# Side-chain swaps in a minibinder for a c-type cytochrome

The most distinctive residue at this site is a cysteine, the second of the pair in the motif through which c-type cytochromes attach heme. The target is a methanol metabolism-related c-type cytochrome, and the binder is a helical miniprotein of 76 residues. Every structure and binding outcome described here is computed, not measured.

Target sequence: MKAAVPLLAFATFFATAALAQDKPNVEAVNTDGVRWFNSDETPTYKIAEDGTIDWPTFSGYRRYHAECHVCHGPDGEGSSYAPALKNSALRMDYYDFYAVVADGRQKVGQAENQVMPAFGANPNVMCYLDDIYTYLRARGTDGVPRGRPAKKEAKSEAYAEAEKSCMGGS

Starting binder: MEEKIIEFLKSLSREELIRMGKGMGWKIIMELLEDIDEDDDEIYDKAEENVSKKVENFSIDELEEQLFLYFKDLFQ

Backbone model:
Amino acid sequence: MKAAVPLLAFATFFATAALAQDKPNVEAVNTDGVRWFNSDETPTYKIAEDGTIDWPTFSGYRRYHAECHVCHGPDGEGSSYAPALKNSALRMDYYDFYAVVADGRQKVGQAENQVMPAFGANPNVMCYLDDIYTYLRARGTDGVPRGRPAKKEAKSEAYAEAEKSCMGGS
Amino acid sequence: MEEKIIEFLKSLSREELIRMGKGMGWKIIMELLEDIDEDDDEIYDKAEENVSKKVENFSIDELEEQLFLYFKDLFQ
């Protein structure tokens, strides 16, 4: 009887540890040749065993710093006046994240009010928003460390064609 | 809106102004180098390093002036 209790406690400990590990849905399971997608068909990152990241995620790193960094801080870490987007990208539903960026957000009557501009008419943001999203999720899971990613895939022809099409092409 | 931008910028420390200034630097780098070769890591790394060092040497007044223009354009 006493030996069974310690075994049950160990099993409970293992089960509790497994249940305490809340893992966001970031596994890349599908691709359209341009980007990777998770089981919910939401954009996600793909990191090789040697640390090489997919091109869209590296694109997201560059576009985040060009378009978001001023307000949201380096590497998705947040600032005194704008939230850490690495956490927001893991917490928010993809469509809610997309809508906030496209439509903006204006809070009034709060001491910590921020104004998030609407980027919906800005192709430098919208054509790369999926890339920014995957980069931020990779930051949030610690899949990509702070700073410039050390290794990246080359840009595919399919990605280059999609990019040109969105940005107004050749 | 300009009064709120000025008040906000005046509330920031030098370290916060520098961090924001580096963000502006990234946008400039992307605009200048986008048409040349966006896959050339060496060009981007050197540009980022040079901009970062330049921003770190700005005075508070210079940082506030540049960030004011950035935010004014951003919010129109």

That cysteine, C71, lies in a helical stretch of the target alongside R62, R63, A66, E67 and V70. Target loops supply S80, Y81, V115, P117 and F119, as well as the basic R148 and K152. The binder meets this surface mainly through helices 2 and 4, with acidic residues in and just before helix 3 facing the positive charges. Each design is made from the parent, meaning the best binder so far, and is compared with it.

## Design 1: E16->P

Binder E16, in helix 2, hydrogen bonds to target S80. With proline in its place, predicted binding is unchanged, and the parent stays.

P16 loses that bond and only grazes target Y81. Proline has no polar side chain to offer, so the bond to S80 appears to be worth little.

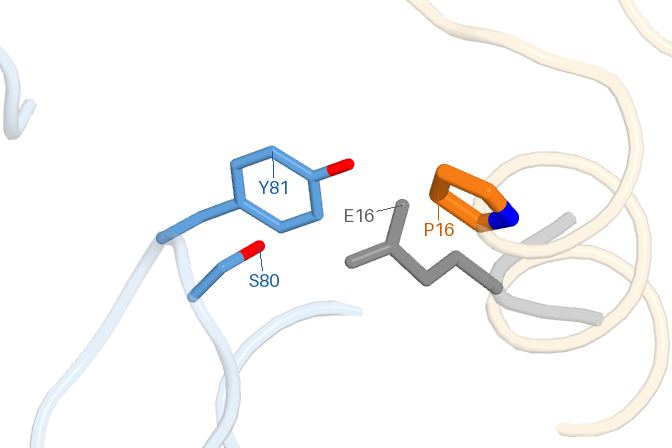
Binder swap E16->P near target S80 and Y81, with the old side chain in gray, the new one in orange and target residues in blue. The close-ups each come from a single predicted structure, whose polar contacts are dashed; only those that persist from model to model count as bonds in the text.

## Design 2: R19->N and M20->I

In binder helix 2, R19 rests against target P74 and M20 against target V70. The double swap underperforms in silico and is dropped.

N19 makes a backbone hydrogen bond to target H69, and I20 touches target V70 and Y81. Binder D41 and Y44 pick up target R62, while binder F71 loses target C71. A branched isoleucine may fit less comfortably than a flexible methionine, but the effects of the two swaps cannot be separated.

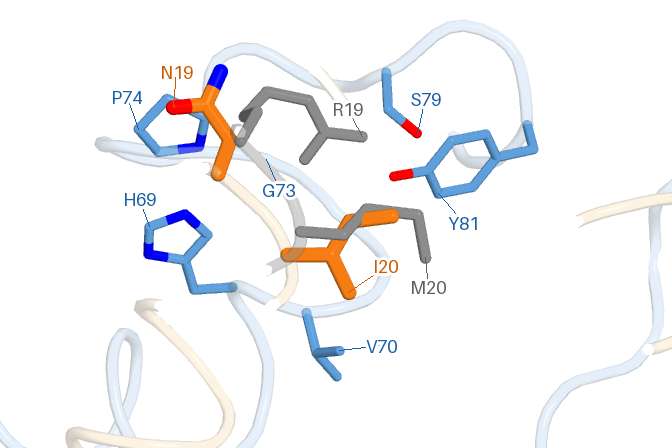
Binder swaps R19->N and M20->I, with target H69, V70, P74 and Y81.

## Design 3: K27->R

Binder K27, in helix 2, lies against target A66 and forms a salt bridge with target E67. The calculation has no preference between arginine and lysine here, so K27 remains.

R27 keeps the salt bridge and gives up the A66 contact. Either long, positive side chain seems able to serve E67.

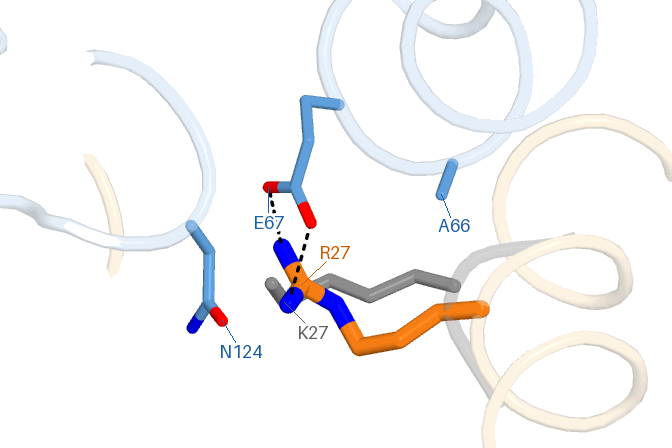
Binder swap K27->R beside target A66, E67 and N124.

## Design 4: F75->Y

Binder F75, at the end of helix 4, sits against target V115 and P117. The tyrosine version outperforms the parent in silico and takes its place.

Y75 preserves both contacts and adds hydrogen bonds to target Y81 and the backbone of target V115. Binder R19 also gains a bond to the backbone of target V70. The likely benefit is that the ring stays on its nonpolar surface while the added hydroxyl finds polar partners at the edge.

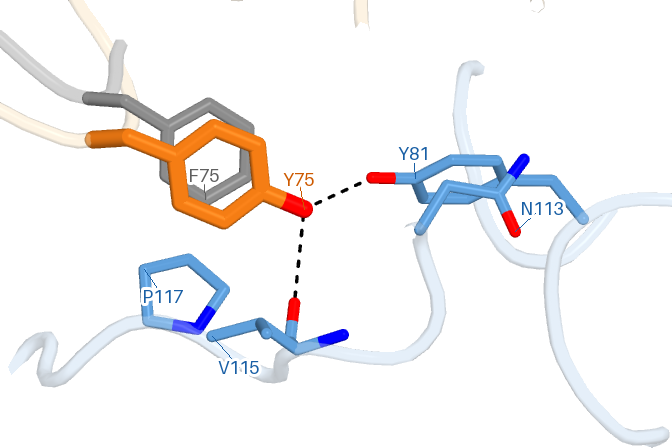
Binder swap F75->Y among target Y81, N113, V115 and P117.

## Design 5: K27->S and F71->Y

Binder K27 contacts target A66 and pairs with E67, while binder F71, in helix 4, nestles against target V70, C71 and Y81. Swapping both is strongly disfavored by the calculation, and the parent is kept.

The model cannot place this binder with confidence, so there are no reliable new contacts to read. Serine cannot replace the salt bridge, and tyrosine may push a hydroxyl into a nonpolar spot. Either or both could be responsible.

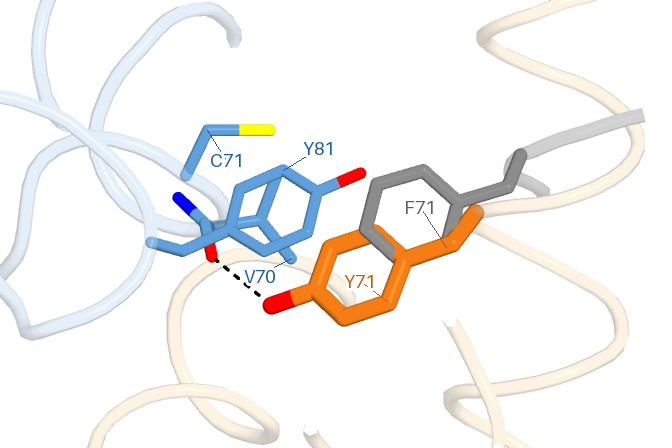
Binder swap F71->Y, with target V70, C71 and Y81.

## Design 6: M30->Q and Y44->M

Binder M30, in helix 2, lies across target R62, R63 and A66. Binder Y44, in helix 3, just brushes R62. After both swaps the design is about as likely to bind, by the model, and neither is carried forward.

Q30 hydrogen bonds to target R62 and still touches R63 and A66. M44 makes only glancing contact with target R62 and R148, and binder F8 loses target N113. The new hydrogen bond brings no net gain in this pairing, perhaps because an exposed arginine is already well served by water.

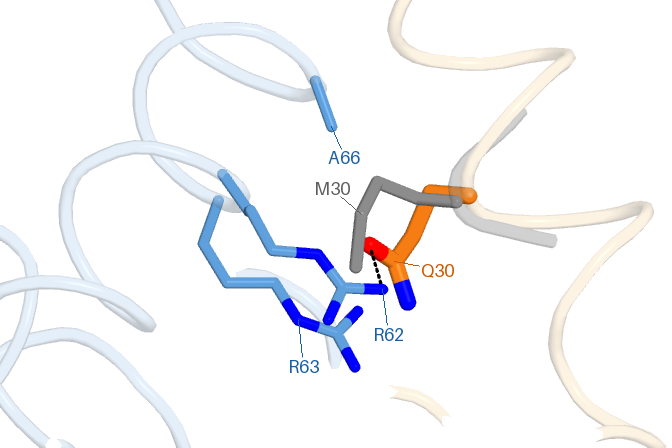
Binder swap M30->Q against target R62, R63 and A66.

## Design 7: L33->F

Binder L33, in helix 2, has no consistent contact with the target. Phenylalanine leaves predicted binding where it was, and the parent stands.

F33 finds no lasting partner either. Nearby, binder E38 gains a salt bridge with target R62 as binder E34 loses one with target R63. Extra nonpolar bulk probably offers little where it does not reach the target.

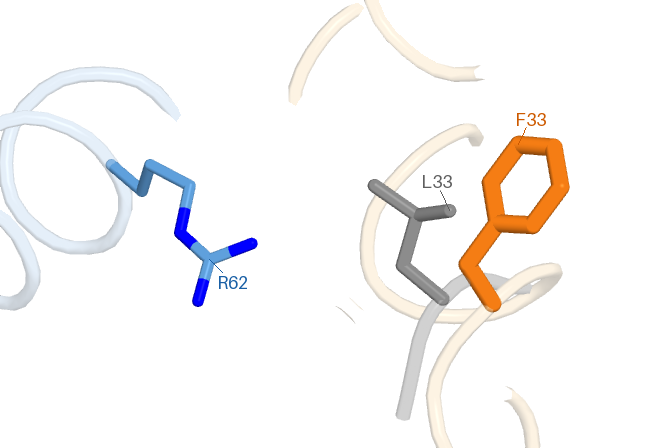
Binder swap L33->F, shown with target R62.

## Design 8: E16->N

In the current parent, binder E16 only skims target S79 and S80. Asparagine is expected to hurt binding and is not adopted.

N16 hydrogen bonds to target S80 and presses against Y81, while binder F71 and Y75 both lose their contacts with Y81. The new local contacts may come at the expense of more useful ones from helix 4. Loss of charge alone is a poor explanation, since proline is tolerated in design 1.

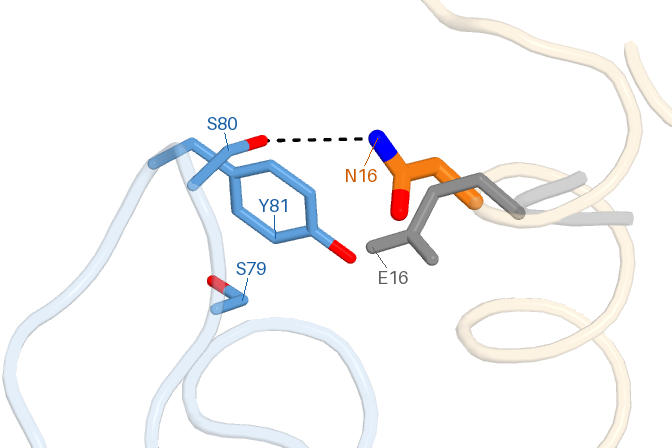
Binder swap E16->N next to target S79, S80 and Y81.

## Design 9: F71->L

Binder F71 fills the space beside target V70, C71 and Y81. The leucine version performs on a par with the parent in silico, so F71 stays.

L71 reaches the same residues only lightly. Binder M1 gains a contact with target V115, and binder D41 loses its close packing with target R148. An aromatic ring is apparently not essential here, at least when the replacement is still nonpolar.

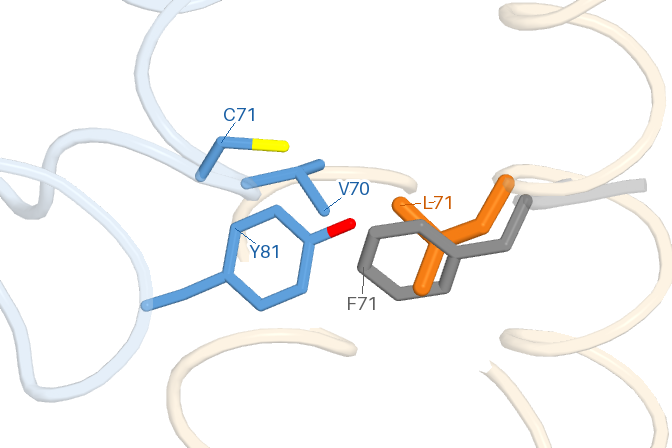
Binder swap F71->L facing target V70, C71 and Y81.

## Design 10: F8->R

Binder F8, in helix 1, touches target Y81 and N113. Arginine is expected neither to help nor to hurt, and the parent is retained.

R8 still leans on target Y81 and adds a hydrogen bond to the backbone of S80. Elsewhere, binder D39 loses target W55, and binder E34 approaches the like-charged target E163. Arginine's long carbon stem may stand in for the ring, suggesting a fairly permissive position.

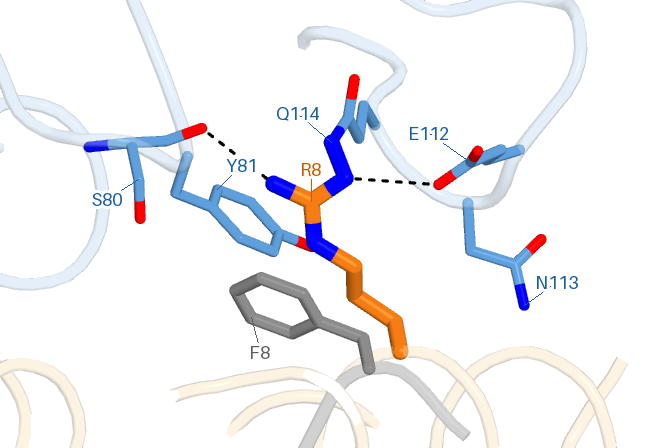
Binder swap F8->R near target S80, Y81 and N113.

## Design 11: M20->F and Y75->F

Binder M20 contacts target V70. Binder Y75 rests on target V115 and P117 and hydrogen bonds to Y81 and the V115 backbone. With phenylalanine at both positions, predicted binding is reduced, and the swaps are discarded.

F20 touches target V70 and Y81, while F75 keeps its nonpolar contacts without the hydrogen bonds. Binder F71 loses target C71 and Y81. Removing the hydroxyl undoes design 4 and plausibly contributes to the decline, so the effect of F20 itself remains unknown.

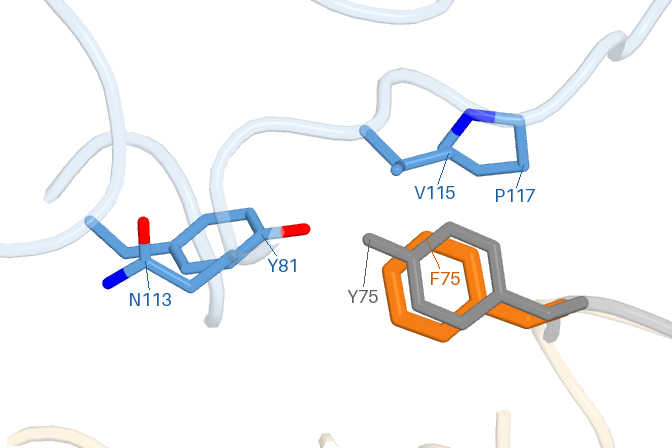
Binder swap Y75->F, with target Y81, N113, V115 and P117.

## Design 12: E16->W

Binder E16 lies at the fringe of target S79 and S80. With tryptophan there, the design is far less likely to bind, by the model, and the parent stays.

W16 settles against target S79. Binder R19 loses its hydrogen bonds to the backbone of target H69 and V70, though its own backbone now bonds to H69. The large ring may crowd the target loop and shift helix 2. Across the three swaps at this position, both residues that press into the loop fare worse, while proline makes little contact and is tolerated.

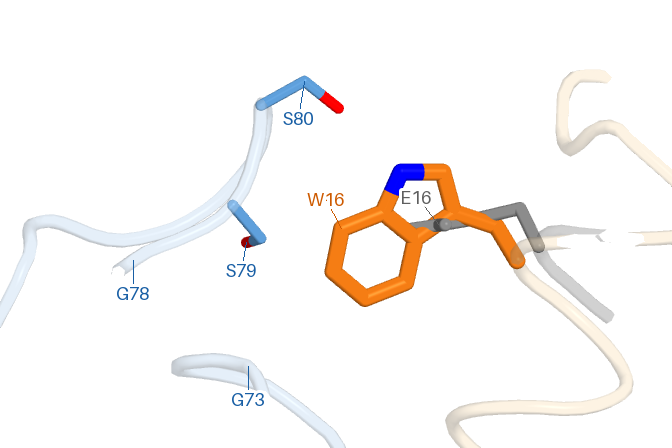
Binder swap E16->W beside target G73, G78, S79 and S80.

## Design 13: D41->N

Binder D41, in helix 3, sits against target R148 and forms salt bridges with R148 and K152. Asparagine is disfavored by the calculation, so the aspartate is kept.

N41 manages a hydrogen bond to target R148, but the salt bridges are gone. Binder R19 also loses its bonds to the target backbone. Because the two side chains are nearly the same shape, the missing negative charge is the likeliest cause.

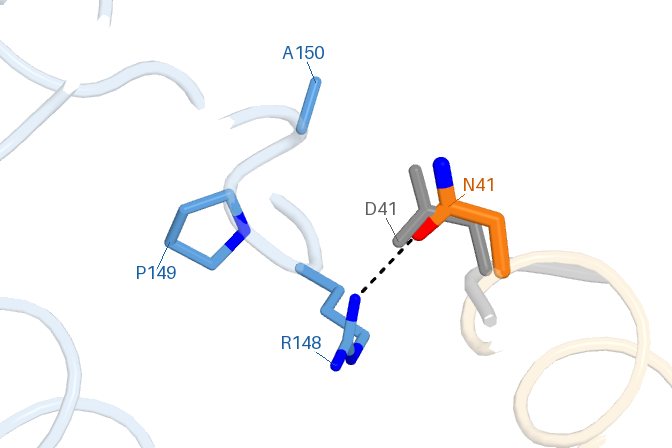
Binder swap D41->N near target R148, P149 and A150, with the old binder laid onto the new pose.

## Design 14: L74->W

Binder L74, in helix 4, fits against target P117 and F119. The tryptophan version underperforms in silico and is set aside.

W74 keeps both contacts and extends to target V70. However, binder R19 loses its bonds to the backbone of target H69 and V70, and binder D39 loses target W55. The ring may be too large to fit without disturbing the rest of the interface.

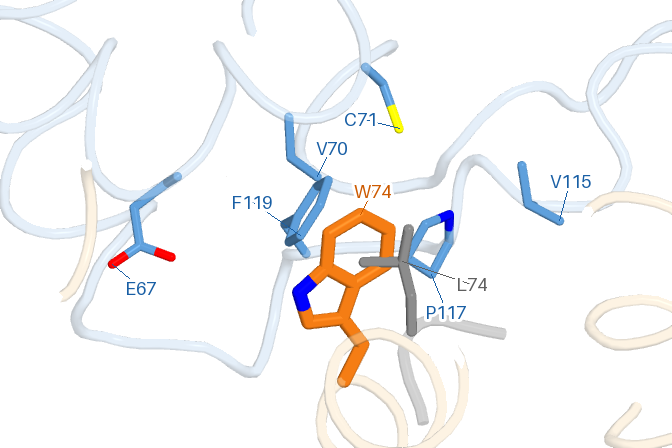
Binder swap L74->W among target V70, C71, P117 and F119.

## Design 15: F8->M and M30->V

Binder F8 contacts target Y81 and N113, and binder M30 spans target R62, R63 and A66. Together the swaps improve predicted binding, and this design becomes the parent.

M8 retains target Y81, and V30 retains all of methionine's partners. Binder E34 gains a salt bridge with target R62, although it also nears target E163, and binder E31 nears target E67, both like-charge pairings. A shorter side chain at position 30 may give E34 better access to R62, but neither swap is tested alone.

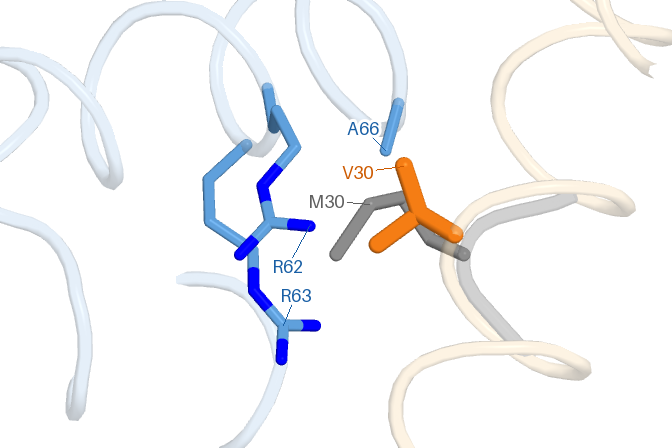
Binder swap M30->V against target R62, R63 and A66.

## Design 16: R19->D

In this parent, binder R19 leans on target P74. Aspartate is favored by the calculation and is carried forward.

D19 gives up that contact and makes a backbone hydrogen bond to target H69. N19 makes the same bond in design 2, which underperforms with M20->I alongside it. The shorter side chain or reversed charge may suit this spot, but the contacts do not explain the gain.

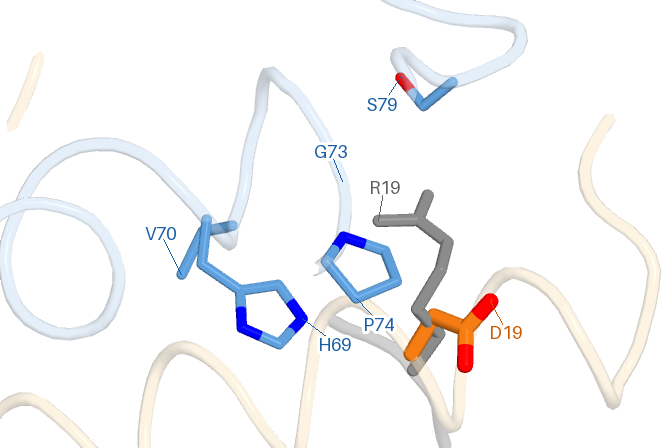
Binder swap R19->D near target H69, V70 and P74.

## Design 17: L74->Y

Binder L74 again starts against target P117 and F119. With tyrosine, predicted binding is sharply reduced, and the parent is kept.

Y74 hydrogen bonds to the backbone of target E67 and still touches F119, but loses P117. Binder E34 and D41 lose salt bridges with target R63 and R62 respectively, while binder D39 gains one with target K152. As with tryptophan, a large ring seems to unsettle the wider interface, and the new hydrogen bond does not compensate.

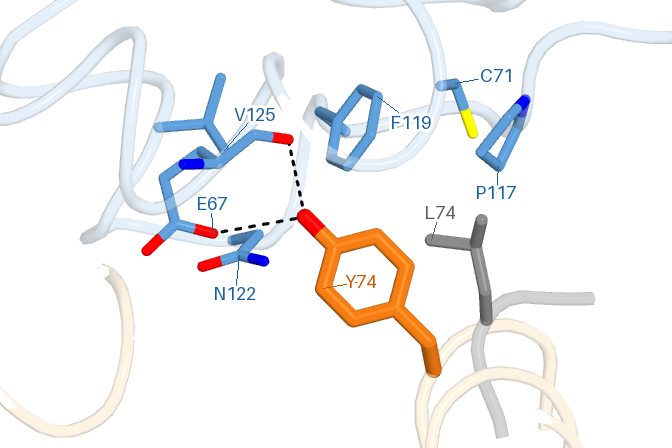
Binder swap L74->Y, with target E67, C71, P117 and F119.

## The resulting binder

The best overall is design 16, which carries F8->M, R19->D, M30->V and F75->Y. It far outperforms the starting binder in silico, and its interface is predicted with confidence.

Final binder: MEEKIIEMLKSLSREELIDMGKGMGWKIIVELLEDIDEDDDEIYDKAEENVSKKVENFSIDELEEQLFLYFKDLYQ

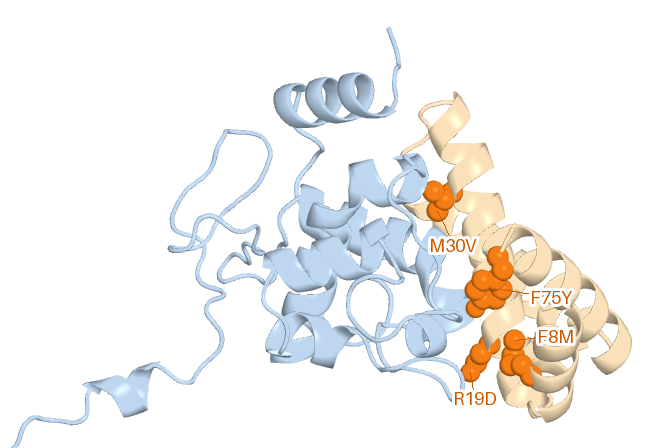
The whole final complex, with the target in pale blue, the binder in pale orange and side chains that differ from the start as orange spheres.

## What this target wants from a binder

The predictions favor a nonpolar center over target V70, C71, Y81, P117 and F119, covered by binder M20, Y70, F71, L74 and Y75. Position 75 does better with tyrosine than phenylalanine, probably because its hydroxyl reaches target Y81 and the V115 backbone. Position 74 prefers leucine to either large aromatic tried, and position 71 accepts phenylalanine or leucine.

Around that center, the predictions favor matched charges. Binder E34, D39, D41 and D45 face target R62, R63, R148 and K152, with the most direct evidence for keeping an acid at position 41. Lysine or arginine at binder position 27 pairs with target E67. Aspartate is preferred to arginine at binder position 19, and M8 with V30 is favored as a pair.

The calculations argue against asparagine or tryptophan at binder position 16, tryptophan or tyrosine at 74, asparagine at 41, and the combination of S27 with Y71. A new hydrogen bond or a larger contact surface is not enough by itself: in the model, several such gains coincide with lost contacts elsewhere and weaker predicted binding.